# Fitting a minibinder to an aminotransferase surface

A site made of exposed β-strands, hydrophobic side chains and scattered charges poses a mixed chemical problem. A binder has to satisfy backbone hydrogen bonds and cover nonpolar surface without stranding polar groups away from water. Here the site belonged to an aspartate aminotransferase family protein from an Acidimicrobiaceae bacterium, and its partner was a 70-residue minibinder.

Target sequence: MATAVAVANMTAMRDEGVMQHVLDTEGYFTDQLRAMGEAHACVREVRGTGFFYAVDLCADSGSDRDLSTTQEAGLRGGTLGGMVREERMTVRPDDRGYTGLTISPPLVADRTVIDDLVARVDRVADRIDAWLAGND

Starting binder: SNFLIFGEKTEEELKQHVRQHLLFILWLAKQGKKEKARKMFDIALRFFGDDIENDPESFKIAKEIEKALS

Folding the sequences together gives this model.
Amino acid sequence: MATAVAVANMTAMRDEGVMQHVLDTEGYFTDQLRAMGEAHACVREVRGTGFFYAVDLCADSGSDRDLSTTQEAGLRGGTLGGMVREERMTVRPDDRGYTGLTISPPLVADRTVIDDLVARVDRVADRIDAWLAGND
Amino acid sequence: SNFLIFGEKTEEELKQHVRQHLLFILWLAKQGKKEKARKMFDIALRFFGDDIENDPESFKIAKEIEKALS
Repeated sequence: MATAVAVANMTAMRDEGVMQHVLDTEGYFTDQLRAMGEAHACVREVRGTGFFYAVDLCADSGSDRDLSTTQEAGLRGGTLGGMVREERMTVRPDDRGYTGLTISPPLVADRTVIDDLVARVDRVADRIDAWLAGND
Repeated sequence: SNFLIFGEKTEEELKQHVRQHLLFILWLAKQGKKEKARKMFDIALRFFGDDIENDPESFKIAKEIEKALS
């Protein structure tokens, strides 16, 4: 049974305009992220749906080569977090998964906001590519 | 691993972010889009599992999602 607060939150989110907006826009977001990923050797794959995506990293996507243990330790040890913070994106330190970027925009994000987010991720990927070249 | 959540967020803003994504998943399930909702719920549990457990409102929404998907 939902509390009065939980019922109020569900009622506010039942504004079907926001929910339908996500369905209408998620394809554009997916396409933009995948196009970004295809331009970078450090991106193995972009996964996700519904405004919830992950960018899987690798040493070289052309040869499907994994990050070395040293590369992974360096990226997870603060280097990747620093690159993300310079782009003014929230980074949660944790150790629950693999080395990568999880992307979760506000559900109301329109195409302009999505373009801005993808451009920031693109610049992070540029920095990752450059860093990997210097840390092979 | 590193999470990228758009913008700089306080802990309260992060709770609201998680709740909003869970509500979207619940809405999908109730619309009959159960495979998409299940896929998204699995992702949410992986990345926000602790947030869901530690926020009573998120936990209640997650239980509603489980019910809607059963």

All structures and effects were computed, and none was measured by experiment.

In the starting model, the binder's N-terminal strand paired with the target backbone at Thr90, Arg92 and Thr102. Its first helix lay against target Met13, Met19 and Leu107, and its second covered target Phe52. Each variant was made from the best design so far, called the template.

## 1. Ile5Glu/His17Leu/His21Tyr/Glu57Thr

The Ile5Glu/His17Leu/His21Tyr/Glu57Thr variant was predicted to be a weaker binder than the starting design. Glu5 lost the strand pairing that isoleucine had made with target Thr90. In the first helix, both histidines' hydrogen bonds to target Ser104 disappeared, although Tyr21 bonded to the backbone of target Phe51 and Pro105. Position 57 was peripheral, so the strand and first-helix losses seemed the likelier causes.

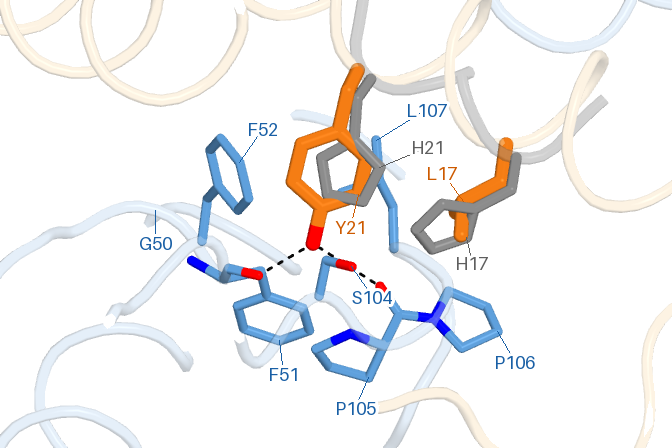
His21Tyr and His17Leu near target Phe51, Ser104 and Pro105, with old side chains gray, new ones orange and target residues blue. These views use one predicted model apiece and draw its polar contacts as dashes; the text follows the consensus of the predictions, so the two can differ.

## 2. Gln20Asp/Phe24Tyr/Arg46Asp

The predicted affinity of Gln20Asp/Phe24Tyr/Arg46Asp roughly equalled the template's. Tyr24 kept the ring against target Met19 and Val22 and added a hydrogen bond to Glu26. Asp20 traded target Met13 for Leu107, while Asp46 made a backbone hydrogen bond to target Arg96. These new contacts brought no net benefit, and the template stayed.

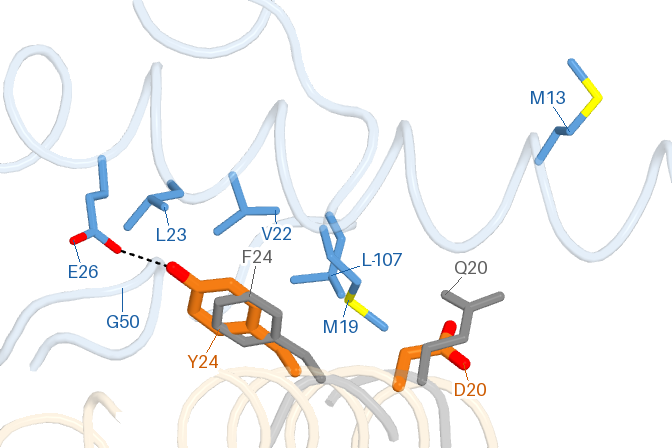
Phe24Tyr and Gln20Asp with target Met13, Met19, Val22, Glu26 and Leu107.

## 3. Trp27Met/Lys36Tyr/Phe48Lys

Trp27Met/Lys36Tyr/Phe48Lys weakened modelled binding. Tyr36 packed on the target but gave up lysine's salt bridge to target Glu26. Met27 lost the indole's contact with target Leu23, and Lys48 put a charged side chain where a ring had met target Phe52. The binder also shifted, leaving several plausible costs that could not be separated.

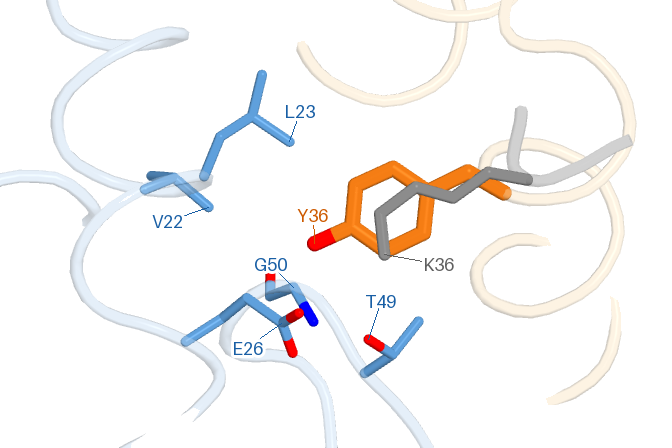
Lys36Tyr beside target Leu23, Glu26, Thr49 and Gly50.

## 4. Gln20Glu

The Gln20Glu variant was computed to be neither stronger nor weaker than the template, and was not kept. This first-helix side chain left target Met13 and only grazed Leu107. A negative charge of similar shape was apparently tolerable here.

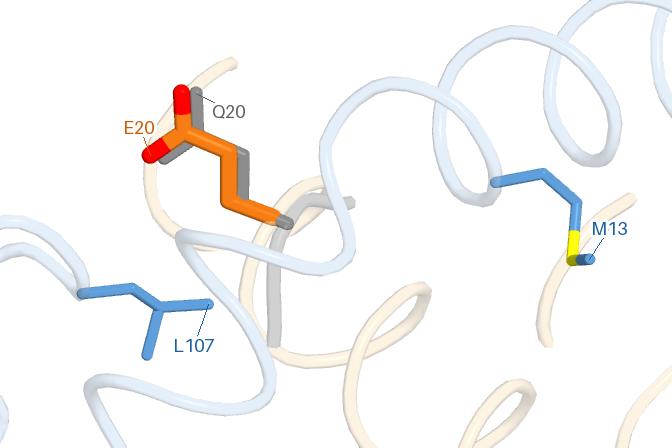
Gln20Glu with target Met13 and Leu107.

## 5. Glu57Arg

The expected affinity with Glu57Arg about matched that of the template, which was retained. Glu57, in the third helix, had only brushed target Val5 and Ala6, and arginine found no lasting partner. The charge reversal probably lay too far out to matter.

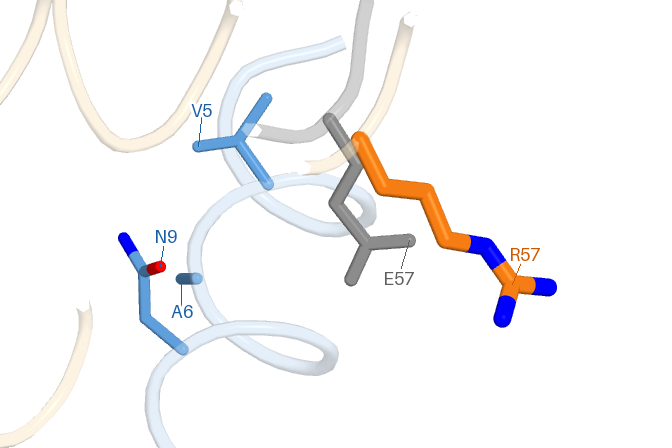
Glu57Arg with target Val5, Ala6 and Asn9.

## 6. Phe3Gln/Leu4Gln/Lys9Ser

Phe3Gln/Leu4Gln/Lys9Ser weakened predicted binding. Phe3 had rested on target Arg92 and Thr102, Leu4 on target Val84 and Met89, and the Lys9 backbone had bonded to target Thr90. All three positions disengaged as the binder moved. Glutamine can make the same backbone bonds, so their loss suggested that the hydrophobic side chains had helped hold the strand in place.

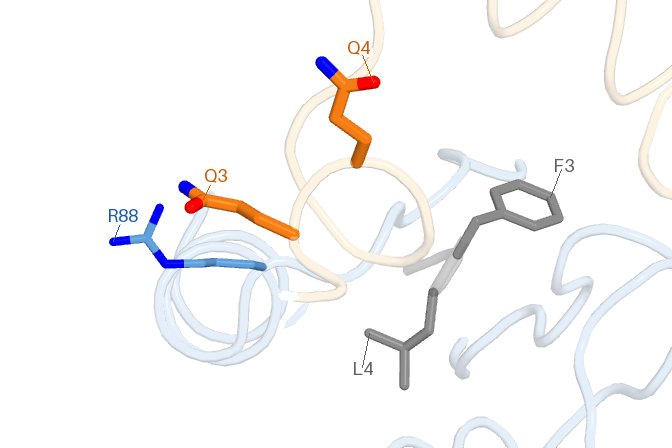
Leu4Gln and Phe3Gln near target Arg88, with the old binder laid onto the new pose.

## 7. Asn2Trp

The Asn2Trp variant was predicted to be the stronger binder and became the template. Asparagine, just before the strand, had touched target Leu80 and Val91. Tryptophan kept both, reached target Arg76, Gly81 and Pro93, and paired its backbone with target Gly100 and Thr102. The gain belonged to this one mutation, probably because the broad indole buried more surface and steadied the neighbouring backbone.

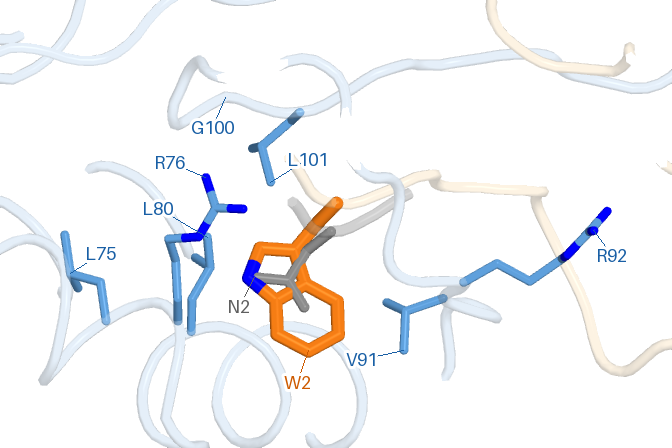
Asn2Trp among target Arg76, Leu80, Val91 and Gly100.

## 8. Ile5Val/Phe24Ile/Leu45Arg/Glu64Gly

The computed affinity of Ile5Val/Phe24Ile/Leu45Arg/Glu64Gly fell far below the template's. Val5 lost the backbone pairing with target Thr90, and Ile24 kept most of phenylalanine's partners but missed target Gly50. Positions 45 and 64 hardly met the target before or after. These changes seemed small for such a drop; arginine or glycine may also have unsettled the binder's helices.

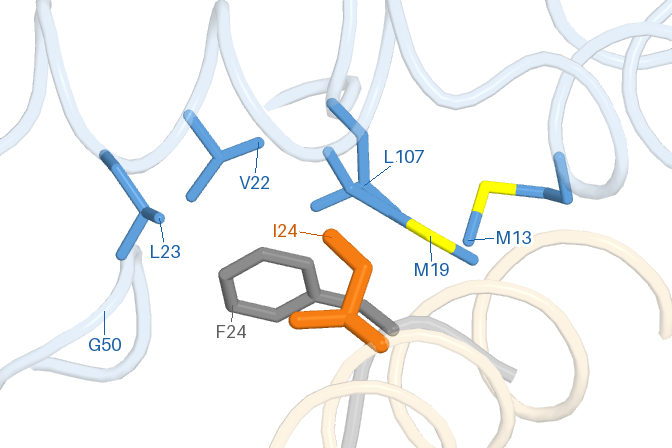
Phe24Ile with target Met19, Val22, Gly50 and Leu107.

## 9. Gly7Leu/Lys9Phe/Met40Ile

Gly7Leu/Lys9Phe/Met40Ile greatly strengthened modelled binding, and all three mutations were carried forward. At the strand's end, Gly7 had offered only a backbone bond to target Thr90, whereas Leu7 packed against target Pro106, Leu117 and Arg120. Phe9 met target Val5, and Ile40 extended the second helix's contact from target Gly50 to Thr49 and Phe52.

The pose shifted too, taking binder Trp2 away from target Val91 and Pro93 and onto Leu67. Added nonpolar burial was a reasonable explanation, though no single mutation could be credited.

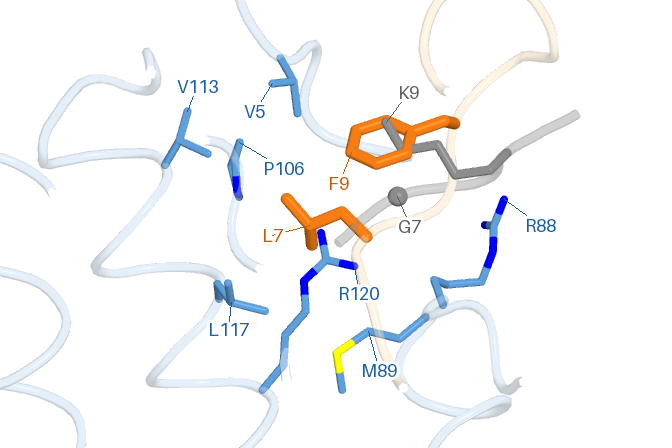
Gly7Leu and Lys9Phe with target Val5, Pro106, Leu117 and Arg120.

## 10. Trp2Asn/His17Phe/His21Tyr/Ile40Met

The Trp2Asn/His17Phe/His21Tyr/Ile40Met variant was predicted to bind far more weakly than the template. Asn2 held on to the target loop around Asp94 and Tyr98 but lost the indole's contacts with target Leu67, Leu75 and Leu80. Met40 touched only target Gly50, and neither Phe17 nor Tyr21 kept a hydrogen bond to target Ser104. Given the earlier single mutation, removing tryptophan probably contributed.

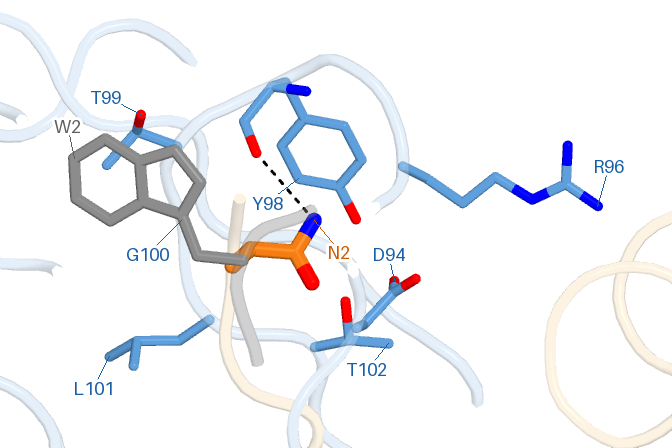
Trp2Asn beside target Asp94, Tyr98, Thr99 and Gly100.

## 11. Gln20Met

The predicted affinity with Gln20Met trailed the template's. Methionine stayed on target Met13 but exchanged Val108 for Leu107, and the distant binder Ser1 lost a hydrogen bond to target Asp94. The local contacts did not clearly explain the decline, but extra hydrophobicity alone was no help here.

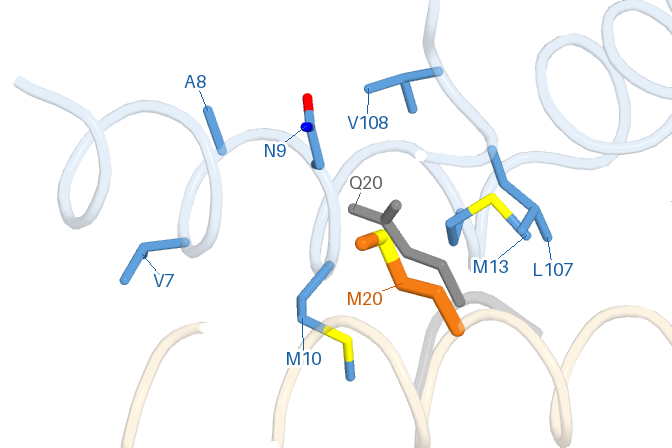
Gln20Met with target Met13, Leu107 and Val108.

## 12. Glu64Asp

Glu64Asp left computed binding essentially unchanged and was not adopted. Shorter by one methylene, aspartate lost the salt bridge from the third helix to target Arg14. That pair apparently contributed little, as is common when water competes for both charges.

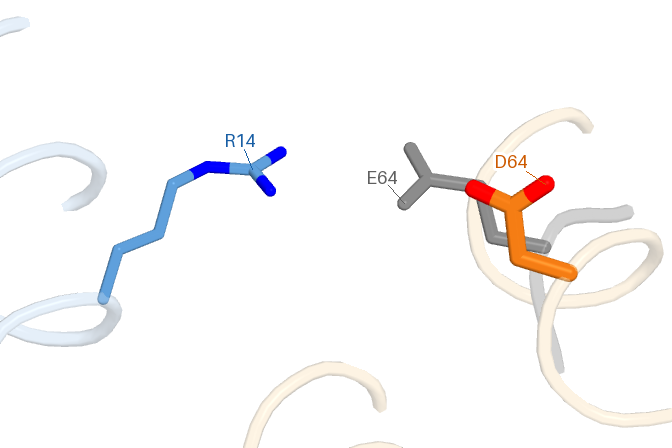
Glu64Asp and target Arg14.

## 13. His17Phe/His21Val/Leu23Glu/Lys36Glu

The His17Phe/His21Val/Leu23Glu/Lys36Glu variant was modelled as the stronger binder and became the template. Both histidine hydrogen bonds to target Ser104 went, with Phe17 now lying across target Ser104, Pro105 and Pro106, and Val21 against target Phe51 and Phe52. Glu23 preserved leucine's packing on target Met10, Met13 and Arg14 while adding a salt bridge to that arginine. Position 36 remained marginal.

The histidines were therefore replaceable. Both earlier variants that removed them had carried Tyr21, so the compact valine may have fitted better, although the accompanying mutations differed.

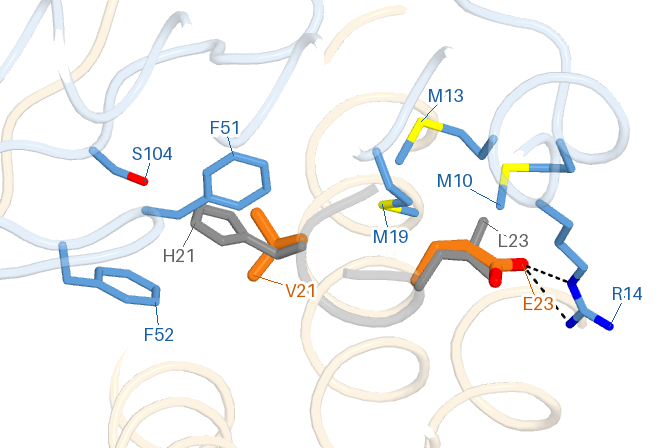
Leu23Glu and His21Val with target Met13, Arg14, Phe51 and Phe52.

## 14. Trp2Asp/Trp27Tyr/Arg46Asp

The expected affinity of Trp2Asp/Trp27Tyr/Arg46Asp lay far below the template's, and the variant could not be placed reliably. In the template, Trp2 covered target Leu67, Leu75 and Leu80, Trp27 hydrogen-bonded to target Glu16, and Arg46 paired with target Asp94. Aspartate would presumably suit neither the leucine patch nor a neighbouring carboxylate.

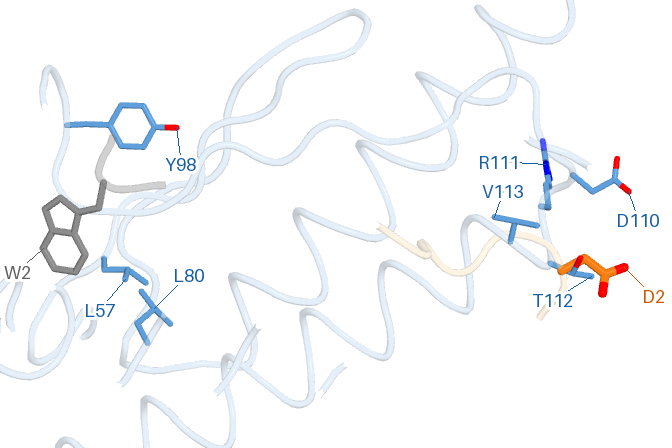
Trp2Asp with target Leu57, Leu80 and Tyr98, the variant laid onto the earlier design's pose.

## 15. Glu13Tyr/Phe47His/Glu64Gln

Glu13Tyr/Phe47His/Glu64Gln sharply weakened predicted binding and left the binding mode uncertain. Glu13 had touched target Val7, while Phe47, in the second helix, had packed against target Phe52, Asp94 and Thr102. Because the Glu64 salt bridge had already appeared dispensable, suspicion fell on the more polar ring at 47 or the added bulk at 13.

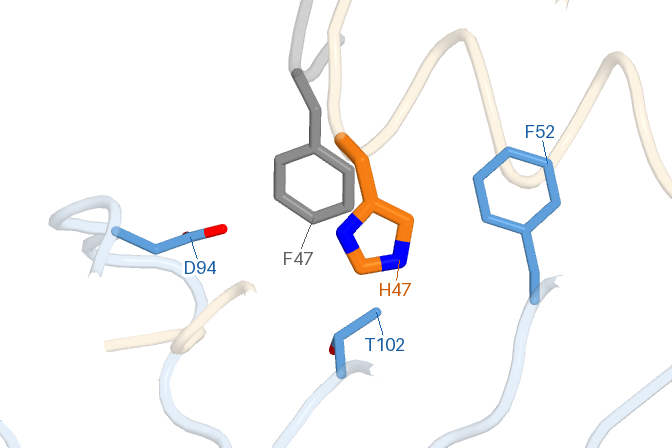
Phe47His with target Phe52, Asp94 and Thr102.

## 16. Ser1Asp/Leu4Asp/Ile5Tyr/Phe17Ile

The Ser1Asp/Leu4Asp/Ile5Tyr/Phe17Ile variant was computed to be a much weaker binder, with no trustworthy pose. Ser1 had hydrogen-bonded to target Asp94, Leu4 had packed on target Arg92 and Thr102, and Ile5 had sat among target Val84, Met89, Leu101 and Ile103. Charge repulsion at the terminus, a disrupted strand and loss of the Phe17 ring were all possible causes.

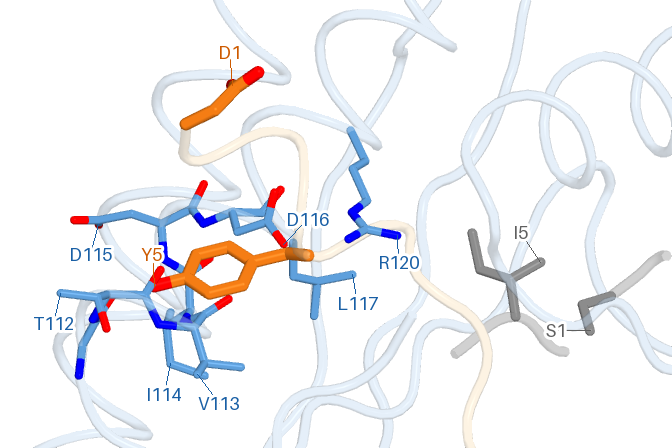
Ile5Tyr and Ser1Asp with target Val113, Leu117 and Arg120, the variant laid onto the earlier design's pose.

## 17. Trp2Asn/Phe9Tyr/Gln16Glu/Gln20Glu

The modelled affinity of Trp2Asn/Phe9Tyr/Gln16Glu/Gln20Glu trailed the template's by a wide margin. Tyr9 and Glu16 touched target Val7, and Glu20 remained packed but lost a hydrogen bond to the target Ala6 backbone. Asn2 bonded to target Asp94 and Thr102, yet again left the leucine patch, suggesting that polar contacts could not substitute for the indole.

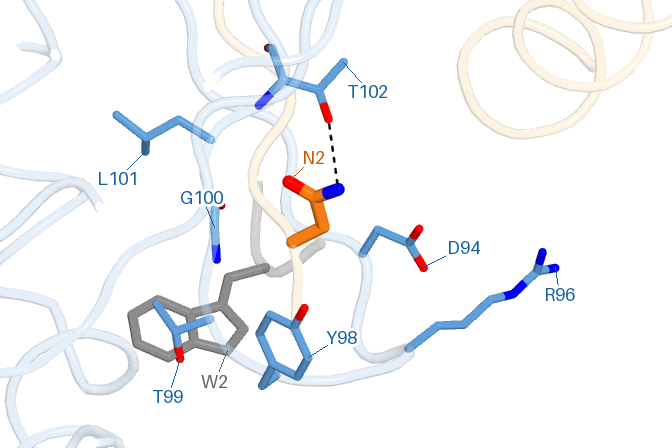
Trp2Asn near target Asp94, Tyr98 and Thr102.

## 18. Arg19Asn/Gln20Lys/Ile43Met

Arg19Asn/Gln20Lys/Ile43Met greatly weakened predicted binding. Asn19 no longer reached target Met10, and Lys20 gave up target Ala6, Met13 and Val108 for Leu107. Met43 still met target Phe52, as isoleucine had. The clearest loss was thus the first helix's hold on the target's N-terminal region, though its share of the effect was not isolated.

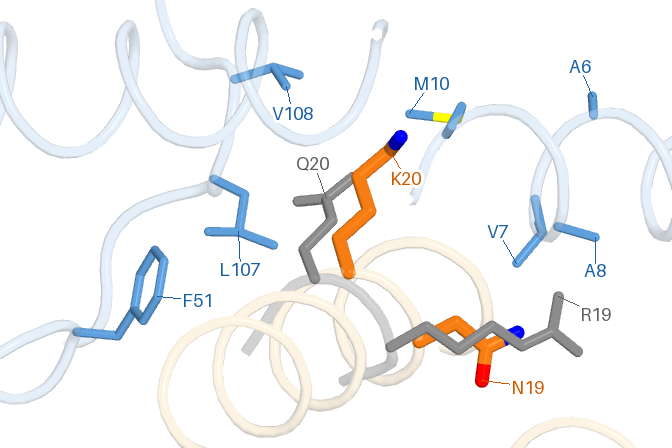
Gln20Lys and Arg19Asn with target Ala6, Met10, Leu107 and Val108.

## 19. Trp2Glu/Leu4Ile/Glu8Asp/Arg19Lys

The Trp2Glu/Leu4Ile/Glu8Asp/Arg19Lys variant was predicted to be far weaker and gave no dependable complex. Three mutations were conservative, although they altered residues that had contacted target Arg92, Arg88 and Met10. Trp2Glu replaced the ring on the leucine patch with a carboxylate, making it the leading suspect.

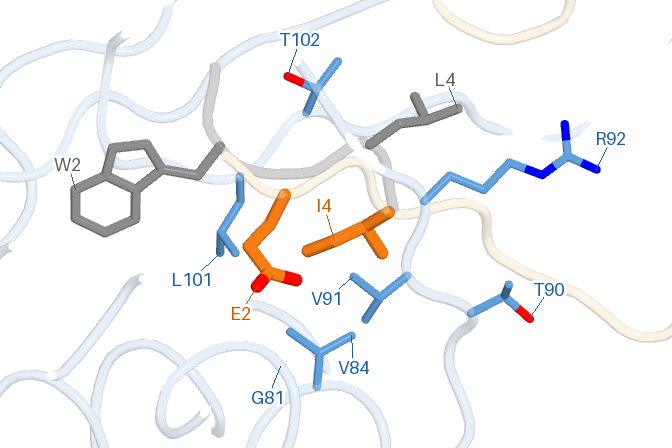
Trp2Glu and Leu4Ile with target Val91, Arg92, Leu101 and Thr102.

## What this target wants from a binder

The best design was variant 13, carrying Asn2Trp/Gly7Leu/Lys9Phe/His17Phe/His21Val/Leu23Glu/Lys36Glu/Met40Ile. It was predicted to bind far better than the starting design, through a confidently modelled interface.

Final binder: SWFLIFLEFTEEELKQFVRQVLEFILWLAKQGKKEEARKIFDIALRFFGDDIENDPESFKIAKEIEKALS

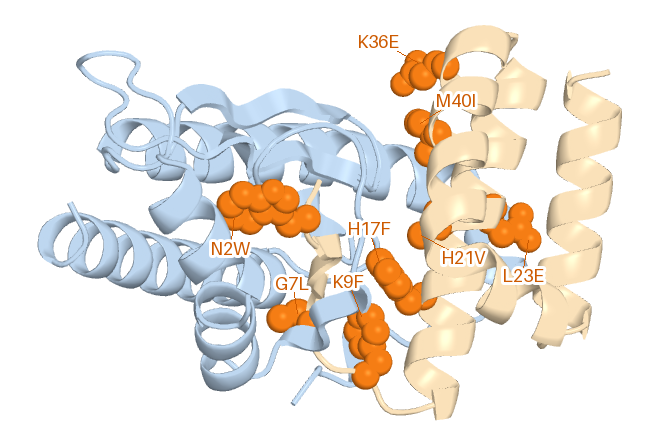
The final complex, with the target pale blue, the binder pale orange and side chains that differ from the start as orange spheres.

The predictions favored a hydrophobic binder strand at positions 3 to 7, paired with the target backbone at Thr90, Arg92, Thr102 and Ser104. Trp2, on target Leu67, Leu75 and Leu80, had the clearest individual support. Ile5 packed near target Val84 and Met89, and Leu7, introduced with two other mutations, reached target Leu117.

On the binder's helices, the favored combination placed Phe17 over the target's two prolines, Phe24 and Trp27 along the target helix around Leu23, and Val21, Ile40, Phe47 and Phe48 around target Phe52. Polar residues fitted where they also packed, as binder Gln20 did on target Met13 and Glu23 on target Arg14. Single changes at binder positions 57 and 64 made little difference.

The predictions disfavored methionine at binder position 20. They also went against variants with small polar or acidic residues at position 2, polar replacements in the strand, tyrosine at 21, or histidine and lysine in place of Phe47 and Phe48, although those lessons came from mutations made in combination.